# Antibody Fv designs against ribosomal protein uL24

The target was large ribosomal subunit protein uL24 from Chlamydiota: MKLNRSRKLRQGDKVVVIAGNSKGQTGTILRIAEDRVVVQGVNLRKKHVRPTQENPKGGILEIEKSIHLSNVMACDEEGNAVKLKHKVDSKGEKQLVFTQNGKETVFRSVKKQSAS

The starting Fv, with heavy (H:) and light (L:) chains each numbered sequentially: VH: EVKLHQSGAELVNPGASVKISCKAPGYNIEYQYLEWVKQRPGHGLEWIGEIFPYRDTINYNEKFKDKATFTADTSSNTAYMQLSSLTSDDSAVYYCAKLFRMYWGQGTTVTVSS VL: DIELTQSPSSMYASLGERVTITCKASQDIYSRANWFQQKPGKSPKTLIYHAKNLADGVPSRFSGSGSGQDYSLIISSLEFEDMGIYYCLQASKAPFTFGGGTKLELK

Modelled complex:
Amino acid sequence: MKLNRSRKLRQGDKVVVIAGNSKGQTGTILRIAEDRVVVQGVNLRKKHVRPTQENPKGGILEIEKSIHLSNVMACDEEGNAVKLKHKVDSKGEKQLVFTQNGKETVFRSVKKQSAS
Amino acid sequence: EVKLHQSGAELVNPGASVKISCKAPGYNIEYQYLEWVKQRPGHGLEWIGEIFPYRDTINYNEKFKDKATFTADTSSNTAYMQLSSLTSDDSAVYYCAKLFRMYWGQGTTVTVSS
Amino acid sequence: DIELTQSPSSMYASLGERVTITCKASQDIYSRANWFQQKPGKSPKTLIYHAKNLADGVPSRFSGSGSGQDYSLIISSLEFEDMGIYYCLQASKAPFTFGGGTKLELK
């Protein structure tokens, strides 16, 4: 298993593509390994999928291929690229934040959450 | 909704230059691609180019590379396009637009007098 | 350069009618097609981005479809305020290019 080389980004983060053939597209990170990232709905490629017992139709599917990690940035809810910084809140917990026109917004906590 | 605000209309002499500003009060232009577009009656719409300040990326349409110069001032959150050596062919409405979702400025009319 | 051929160049339609405007690219543009509306003397207003996504504040009667080289803008039931000129745009390969426009007028 390859380690995530990003200092800030992880699975579940919303990002925008800032370079390459997928420039301008947004999506949620599905996985990060080494210096590559797979983003939901981004860099779709057709793949011939053979029929199996679980998927007897098979056929041609569109599957997200990885892109270089340097080609993405975190984005706000509107898909605008933002620069993340670490910050410690009043309870001593690390947050990722970004600033737009002097207003600071929390992107997320650095601490991983247990998903339900 | 994000709005792009452009500088006002310009009436200029042939051979002069003009500098059009584009402000984006809802976000930081350093991390955005900003597009510039020319619209003339009878000539449709033409992409002039784009600027992405974070990576110092400027891409000009080859047709405009000797006409337009893009700059950005991240401290004032303002992008600029300068048009040089103006002729009557440069009389048009010029737009700035944001790459994703293509939000448009209100346009800047440039009129080159005779 | 990627050429966008927009059809029709103009049309008349009645209120409530379904309207389809097409945009054909000279090569694959990978769904990097945008549609916008422009009324006389006004700036453009984006309707659809990345072929199928409805822009914020745009009525749901607008939709986009297509892939590869062939894209469509659909108005499911024409309203009076939908009169104007519609353009497609490709943002797949520089220089980005525009269709010639479709003038939509009330019958």

All structures were predicted, and binding outcomes were computed from their interfaces rather than measured.

## The heavy-chain tyrosines and H:Leu99

The first mutant assessed was H:Tyr27Asn/H:Leu99Met, and its predicted binding was far weaker than that of the starting Fv, which remained the working design. H:Tyr27 in CDR-H1 had rested against the target's Asn80, and H:Leu99 in CDR-H3 against its Lys23. The mutant could not be placed reliably on the target. Losing the broad aromatic face may have mattered, but the two edits were not tested separately.

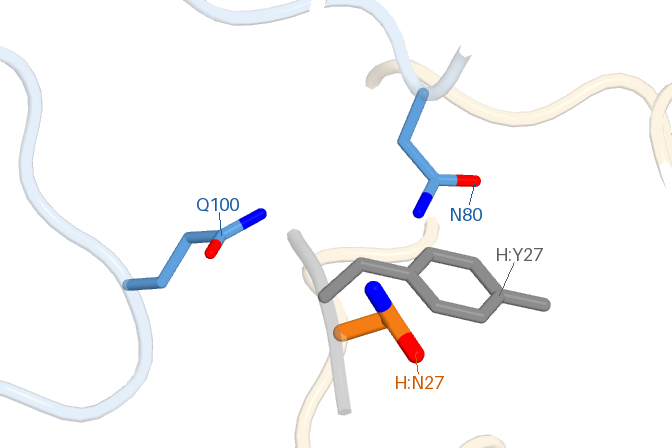
H:Tyr27Asn is shown with the old side chain in gray, the new one in orange, and target Asn80 and Gln100 in blue. Each close-up shows one of several predicted models, with close polar atoms joined by dashes; the text follows the consensus of the predictions, so the two can differ.

For H:Tyr33Asp/H:Tyr54Gln versus the working design, the prediction was far worse. H:Tyr33 had hydrogen-bonded to the backbone of target Ile18 and lain against Ile18 and Lys23. H:Tyr54 in CDR-H2 had covered target Met73 and hydrogen-bonded to Lys83. No dependable binding mode emerged, plausibly because smaller polar groups were poor substitutes for rings over these hydrophobic side chains.

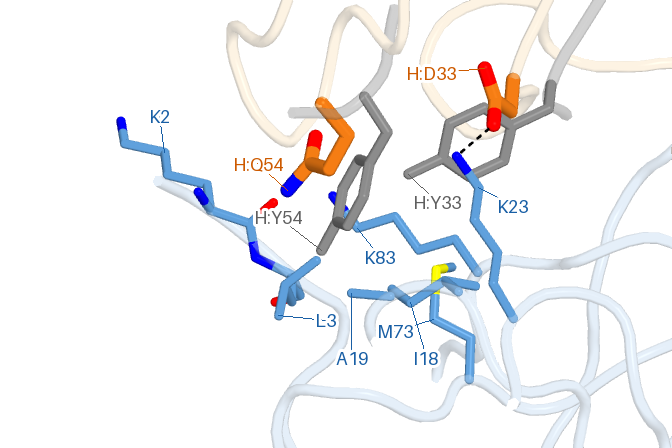
H:Tyr33Asp/H:Tyr54Gln is shown with target residues including Ile18, Lys23, Met73 and Lys83.

The computed affinity of H:Gly26Glu/H:Leu99Phe, set against the working design, came out about even, and the edits were not kept. Like the glycine, H:Glu26 only grazed target Gln100 and Asn101. H:Phe99 gave up the leucine's contact with target Lys23 and found no lasting replacement, which suggested that this contact was dispensable here.

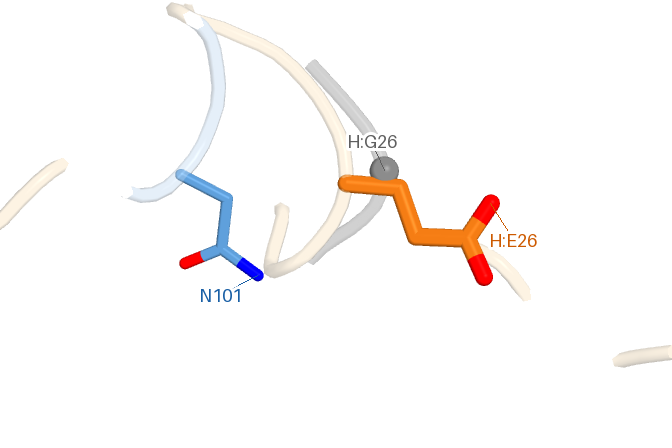
H:Gly26Glu is shown with target Asn101.

Following H:Tyr27His/H:Tyr31Lys, the Fv was predicted to bind far more weakly. H:Tyr27 had contacted target Asn80, while H:Tyr31 had spanned target Met73, Ala81 and Lys83. The mutant's placement was too uncertain to assign new contacts. A lysine near target Lys83 could have been repelled, though the smaller ring at H:27 might also have contributed.

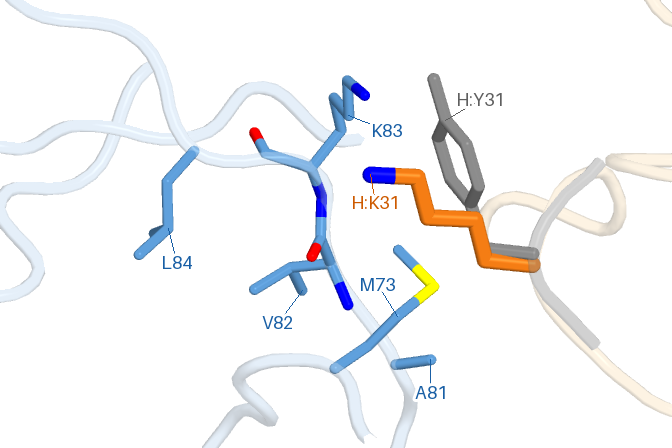
H:Tyr31Lys is overlaid on the working design's pose, with target residues including Met73, Ala81 and Lys83.

The modelled consequence of H:Tyr31Glu/H:Tyr33Ala was greatly weakened binding. These edits removed one CDR-H1 ring from the target's Met73, Ala81 and Lys83 and another from its Ile18 and Lys23, and no trustworthy complex resulted. Any attraction between the glutamate and target Lys83 apparently could not make up for stripping both patches.

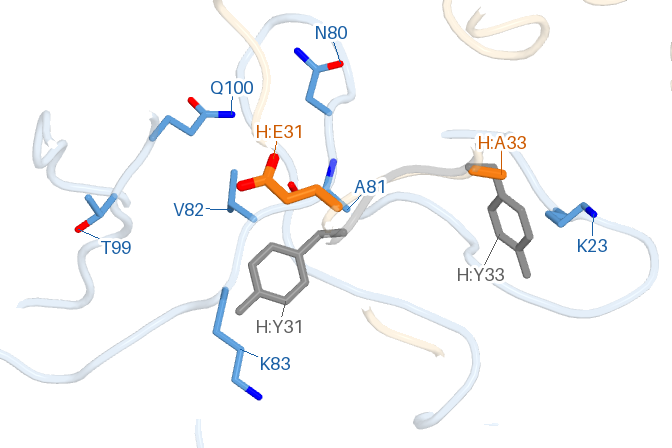
H:Tyr31Glu/H:Tyr33Ala is overlaid on the working design's pose, with target residues including Lys23, Ala81 and Lys83.

## The target loop from Glu78 to Ala81

The next mutant assessed was H:Gln32Asn/L:Ser92Ala, and its predicted binding was far stronger. It became the working design. H:Asn32 in CDR-H1 kept the glutamine's hydrogen bond to the backbone of target Ala81 and also nestled against Asn80 and Ala81. Elsewhere, the H:Gly26 backbone gained a hydrogen bond to target Gln100, and H:Phe100 replaced H:Leu99 against target Lys23. Neither residue at L:92 in CDR-L3 made persistent contact. A closer fit by the shorter amide was therefore a plausible cause, although an indirect light-chain effect could not be excluded.

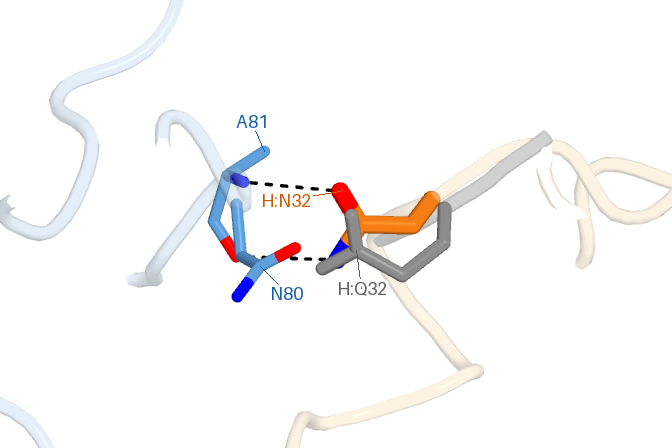
H:Gln32Asn is shown with target Asn80 and Ala81.

For H:Tyr27Gly/H:Tyr103Arg versus this working design, the prediction was worse. H:Arg103 in CDR-H3 turned a hydrogen bond with target Glu78 into a salt bridge. However, H:Gly27 lost the tyrosine's contact with target Asn80 and merely brushed Gln100 and Asn101, and the H:Gly26 hydrogen bond disappeared. Lost packing or a more flexible CDR-H1 may have outweighed the new charge pair.

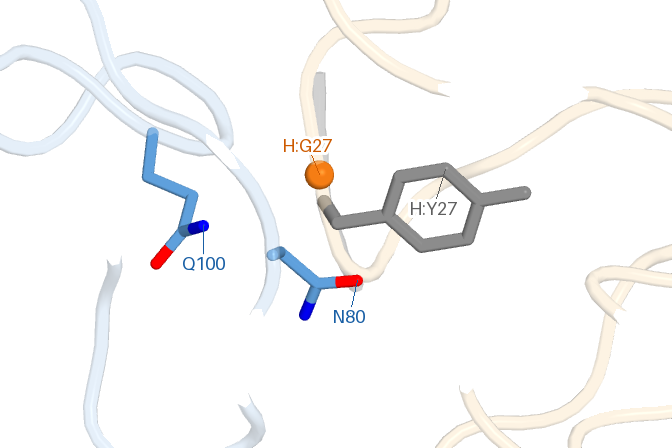
H:Tyr27Gly is shown with target Asn80 and Gln100.

## The surfaces around target Lys23 and Lys83

The expected affinity of H:Glu50Trp/H:Tyr54Trp came out far behind that of the working design. H:Glu50 in CDR-H2 had formed a salt bridge with target Lys23, which the uncharged tryptophan hardly reached. H:Trp54 leaned on target Lys83 but lacked the tyrosine's hydrogen bond to it and its contact with Met73. The H:Gly26 hydrogen bond was also lost. Bulk seemed a poor substitute for matched polar groups.

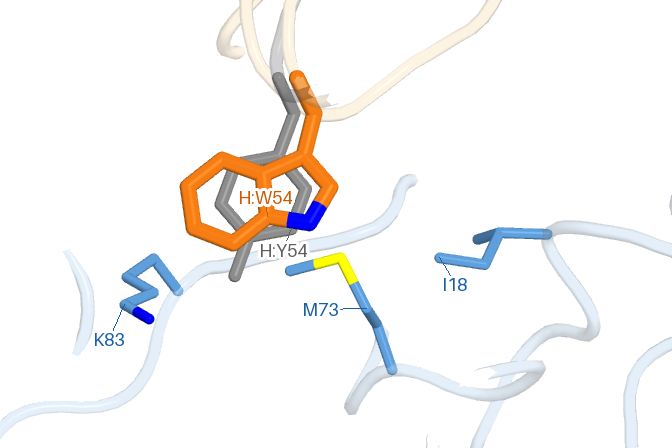
H:Tyr54Trp is shown with target Ile18, Met73 and Lys83.

Following H:Phe100Trp/L:Arg32His, the Fv was predicted to bind about as strongly as before, and the working design stood. H:Trp100 in CDR-H3 lay against target Lys23 and Gly24, as the phenylalanine had. In CDR-L1, L:His32 kept the arginine's hydrogen bond to the backbone of target Asn21 but dropped the one to the Lys23 backbone. The long, positive side chain thus appeared unnecessary.

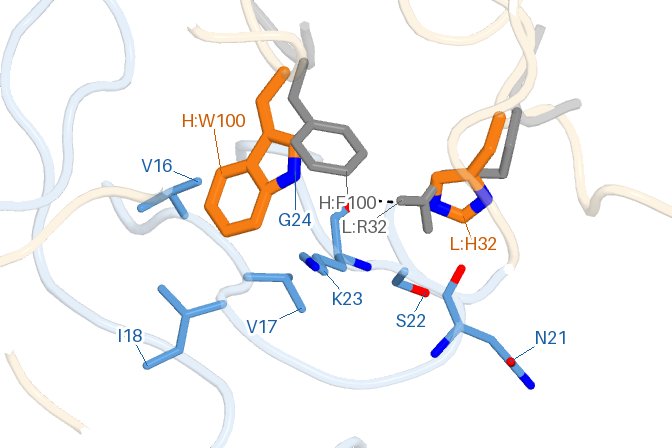
H:Phe100Trp/L:Arg32His is shown with target residues including Asn21, Lys23 and Gly24.

The computed consequence of H:Tyr31Glu/H:Phe100Thr was weakened binding. H:Glu31 still sat against target Met73, Ala81 and Lys83, whereas H:Thr100 left target Lys23 and only skimmed Gly24. H:Asn28 gained a hydrogen bond to the backbone of target Thr99 and contact with Gln100, but H:Gly26 lost its bond, and H:Tyr54 traded its bond to target Lys83 for simple packing. These mixed changes did not reveal which edit was responsible.

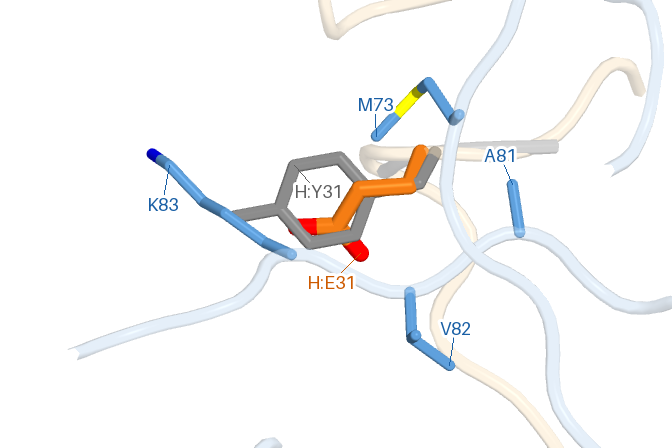
H:Tyr31Glu is shown with target Met73, Ala81, Val82 and Lys83.

When H:Tyr33His/H:Tyr103Gln was assessed, its predicted binding was on par with the working design, and it was not adopted. H:His33 lay against target Ile18 and Lys23 without the tyrosine's hydrogen bond to the Ile18 backbone, hinting that a ring could suffice. H:Gln103 lost the bond to target Glu78, and H:Gly26 the bond to target Gln100. H:Arg101 moved its hydrogen bond from the backbone of target Glu78 to that of Gly24 and gained contact with Gly79.

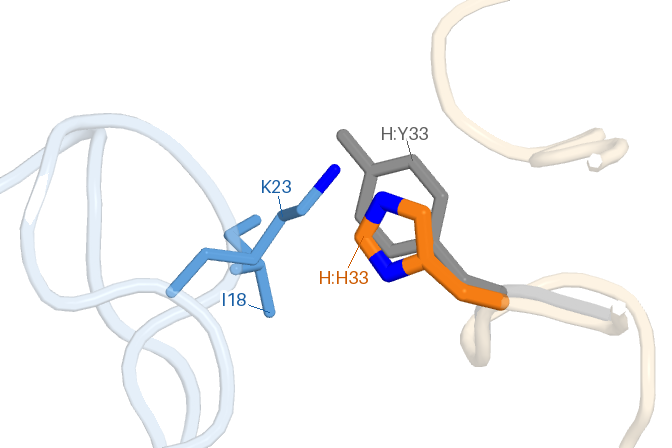
H:Tyr33His is shown with target Ile18 and Lys23.

## Contacts near target Ser70, Gln100 and Gln25

For H:Asn28Tyr/H:Arg55Glu versus the working design, the prediction was far worse. H:Tyr28 in CDR-H1 settled onto target Thr99 and Gln100, which the asparagine had scarcely met, and hydrogen-bonded to the Gly102 backbone. In CDR-H2, H:Glu55 lost the arginine's hydrogen bond to the backbone of target Ser70 and only grazed Ile18, while H:Tyr54 lost its bond to target Lys83. Glutamate cannot donate a hydrogen bond to a backbone carbonyl as arginine can, so the CDR-H2 losses may have dominated.

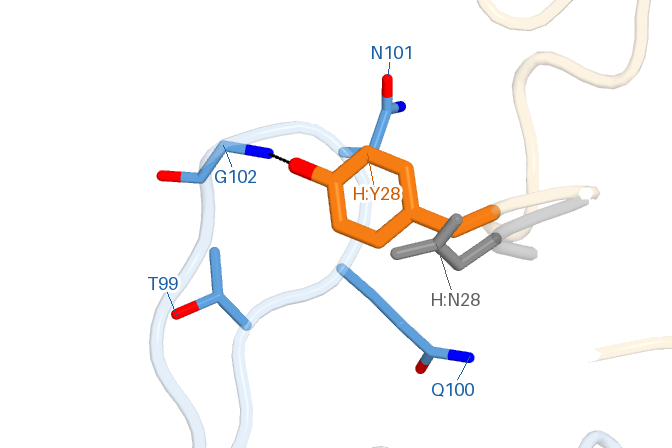
H:Asn28Tyr is shown with target Thr99, Gln100, Asn101 and Gly102.

The modelled affinity of H:Phe100Gly/L:Arg32Asn came out ahead, and this mutant became the working design. L:Asn32 kept the hydrogen bond to the backbone of target Asn21 and exchanged the one to the Lys23 backbone for one to Gln25. H:Gly100 retained only a faint contact with target Gly24, but H:Leu99 now lay against Lys23 and Gly24, and H:Arg101 gained a bond to the backbone of target Glu77. The H:Gly26 bond was lost, so it was evidently not essential. Removing the ring may have let CDR-H3 resettle, though neither edit could be credited alone.

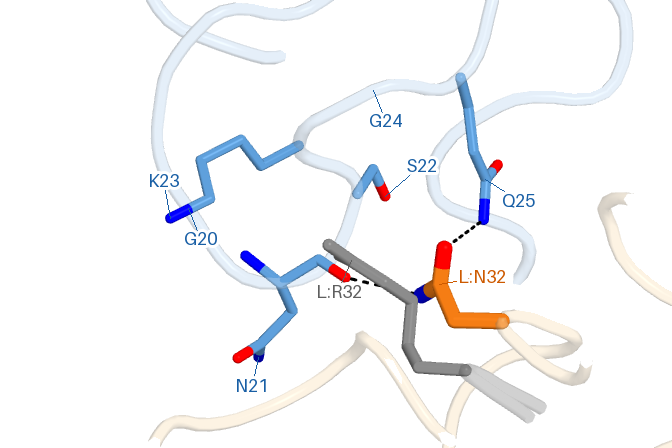
L:Arg32Asn is shown with target residues including Asn21, Lys23 and Gln25.

## Heavy-chain contacts with target Ile18, Lys23 and Asn80

Following H:Asn28Asp/H:Tyr33Trp, the Fv was expected to bind about as strongly as the updated working design, which was retained. H:Asp28 made no stable contact where the asparagine had brushed target Thr99 and Gln100. H:Trp33 preserved the hydrogen bond to the backbone of target Ile18 and the packing against Lys23, though not against Ile18. The site appeared to tolerate a larger ring.

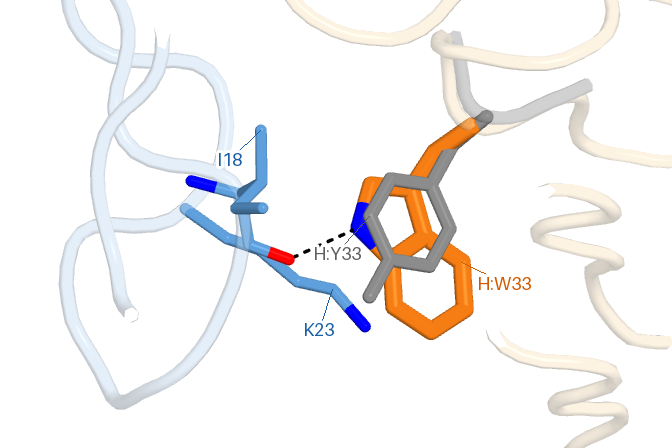
H:Tyr33Trp is shown with target Ile18 and Lys23.

The predicted consequence of H:Tyr33Phe/H:Asn59Lys was roughly preserved binding, and neither edit was carried forward. H:Phe33 still covered target Ile18 and Lys23 without the hydroxyl's hydrogen bond, again suggesting that the ring mattered more. In CDR-H2, H:Lys59 replaced a glancing contact with target Lys23 by a nearby like charge, with no evident net cost to the pair.

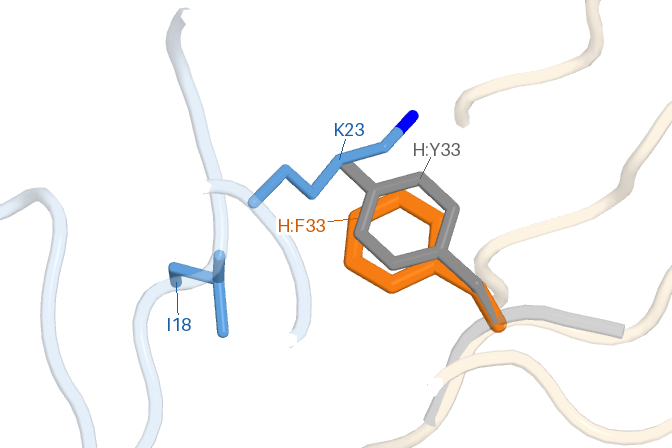
H:Tyr33Phe is shown with target Ile18 and Lys23.

When H:Asn59Ser/H:Lys98Arg was assessed, its computed binding was weaker than that of the working design. H:Ser59 lost the marginal contact with target Lys23. H:Arg98 in CDR-H3 kept a hydrogen bond to target Asn80 and added one to the Glu78 backbone, but lacked the lysine's packing against Asn80. The bulkier guanidinium may have fitted less well, although the contacts did not clearly explain the decline.

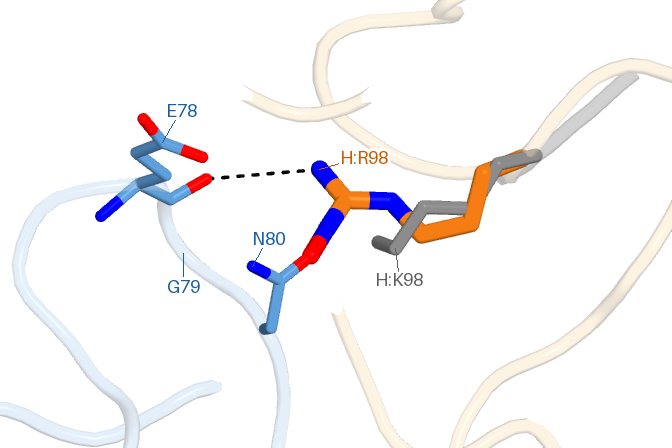
H:Lys98Arg is shown with target Glu78, Gly79 and Asn80.

## The interface as a whole

The best design carried H:Gln32Asn/H:Phe100Gly/L:Arg32Asn/L:Ser92Ala. It was predicted to bind far more strongly than the starting Fv, through a confidently modelled interface.

Its sequence was: VH: EVKLHQSGAELVNPGASVKISCKAPGYNIEYNYLEWVKQRPGHGLEWIGEIFPYRDTINYNEKFKDKATFTADTSSNTAYMQLSSLTSDDSAVYYCAKLGRMYWGQGTTVTVSS VL: DIELTQSPSSMYASLGERVTITCKASQDIYSNANWFQQKPGKSPKTLIYHAKNLADGVPSRFSGSGSGQDYSLIISSLEFEDMGIYYCLQAAKAPFTFGGGTKLELK

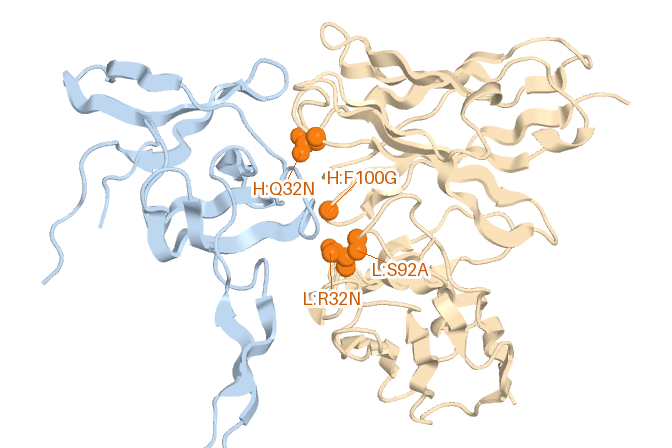
The final complex is shown with the target in pale blue, the binder in pale orange, and side chains that differ from the start as orange spheres.

Because edits came in pairs, preferences at single positions remained inferences. The predictions favored aromatic cover from the heavy chain: H:Tyr27 on target Asn80, H:Tyr31 across target Met73, Ala81 and Lys83, and H:Tyr54 on target Met73 and Lys83. Every mutant that replaced one of these fared worse. Beside target Ile18 and Lys23, H:33 accepted tyrosine, histidine, tryptophan or phenylalanine, whereas aspartate and alanine accompanied large losses.

Among polar residues, the predictions favored keeping H:Glu50 opposite target Lys23, H:Arg55 at the backbone of target Ser70, and H:Lys98 along target Asn80. Both gains included a short amide: H:Asn32 at target Asn80 and Ala81, introduced with L:Ala92, and L:Asn32 at target Asn21 and Gln25, introduced with H:Gly100. Small size at H:100 was no general rule, since the threonine mutant fell behind and the tryptophan mutant held level.

The predictions disfavored stripping the CDR-H1 rings, replacing the acid at H:50 with bulk, or reversing the charge at H:55. They favored preserving this aromatic and charged core and fitting compact hydrogen-bonding side chains around it.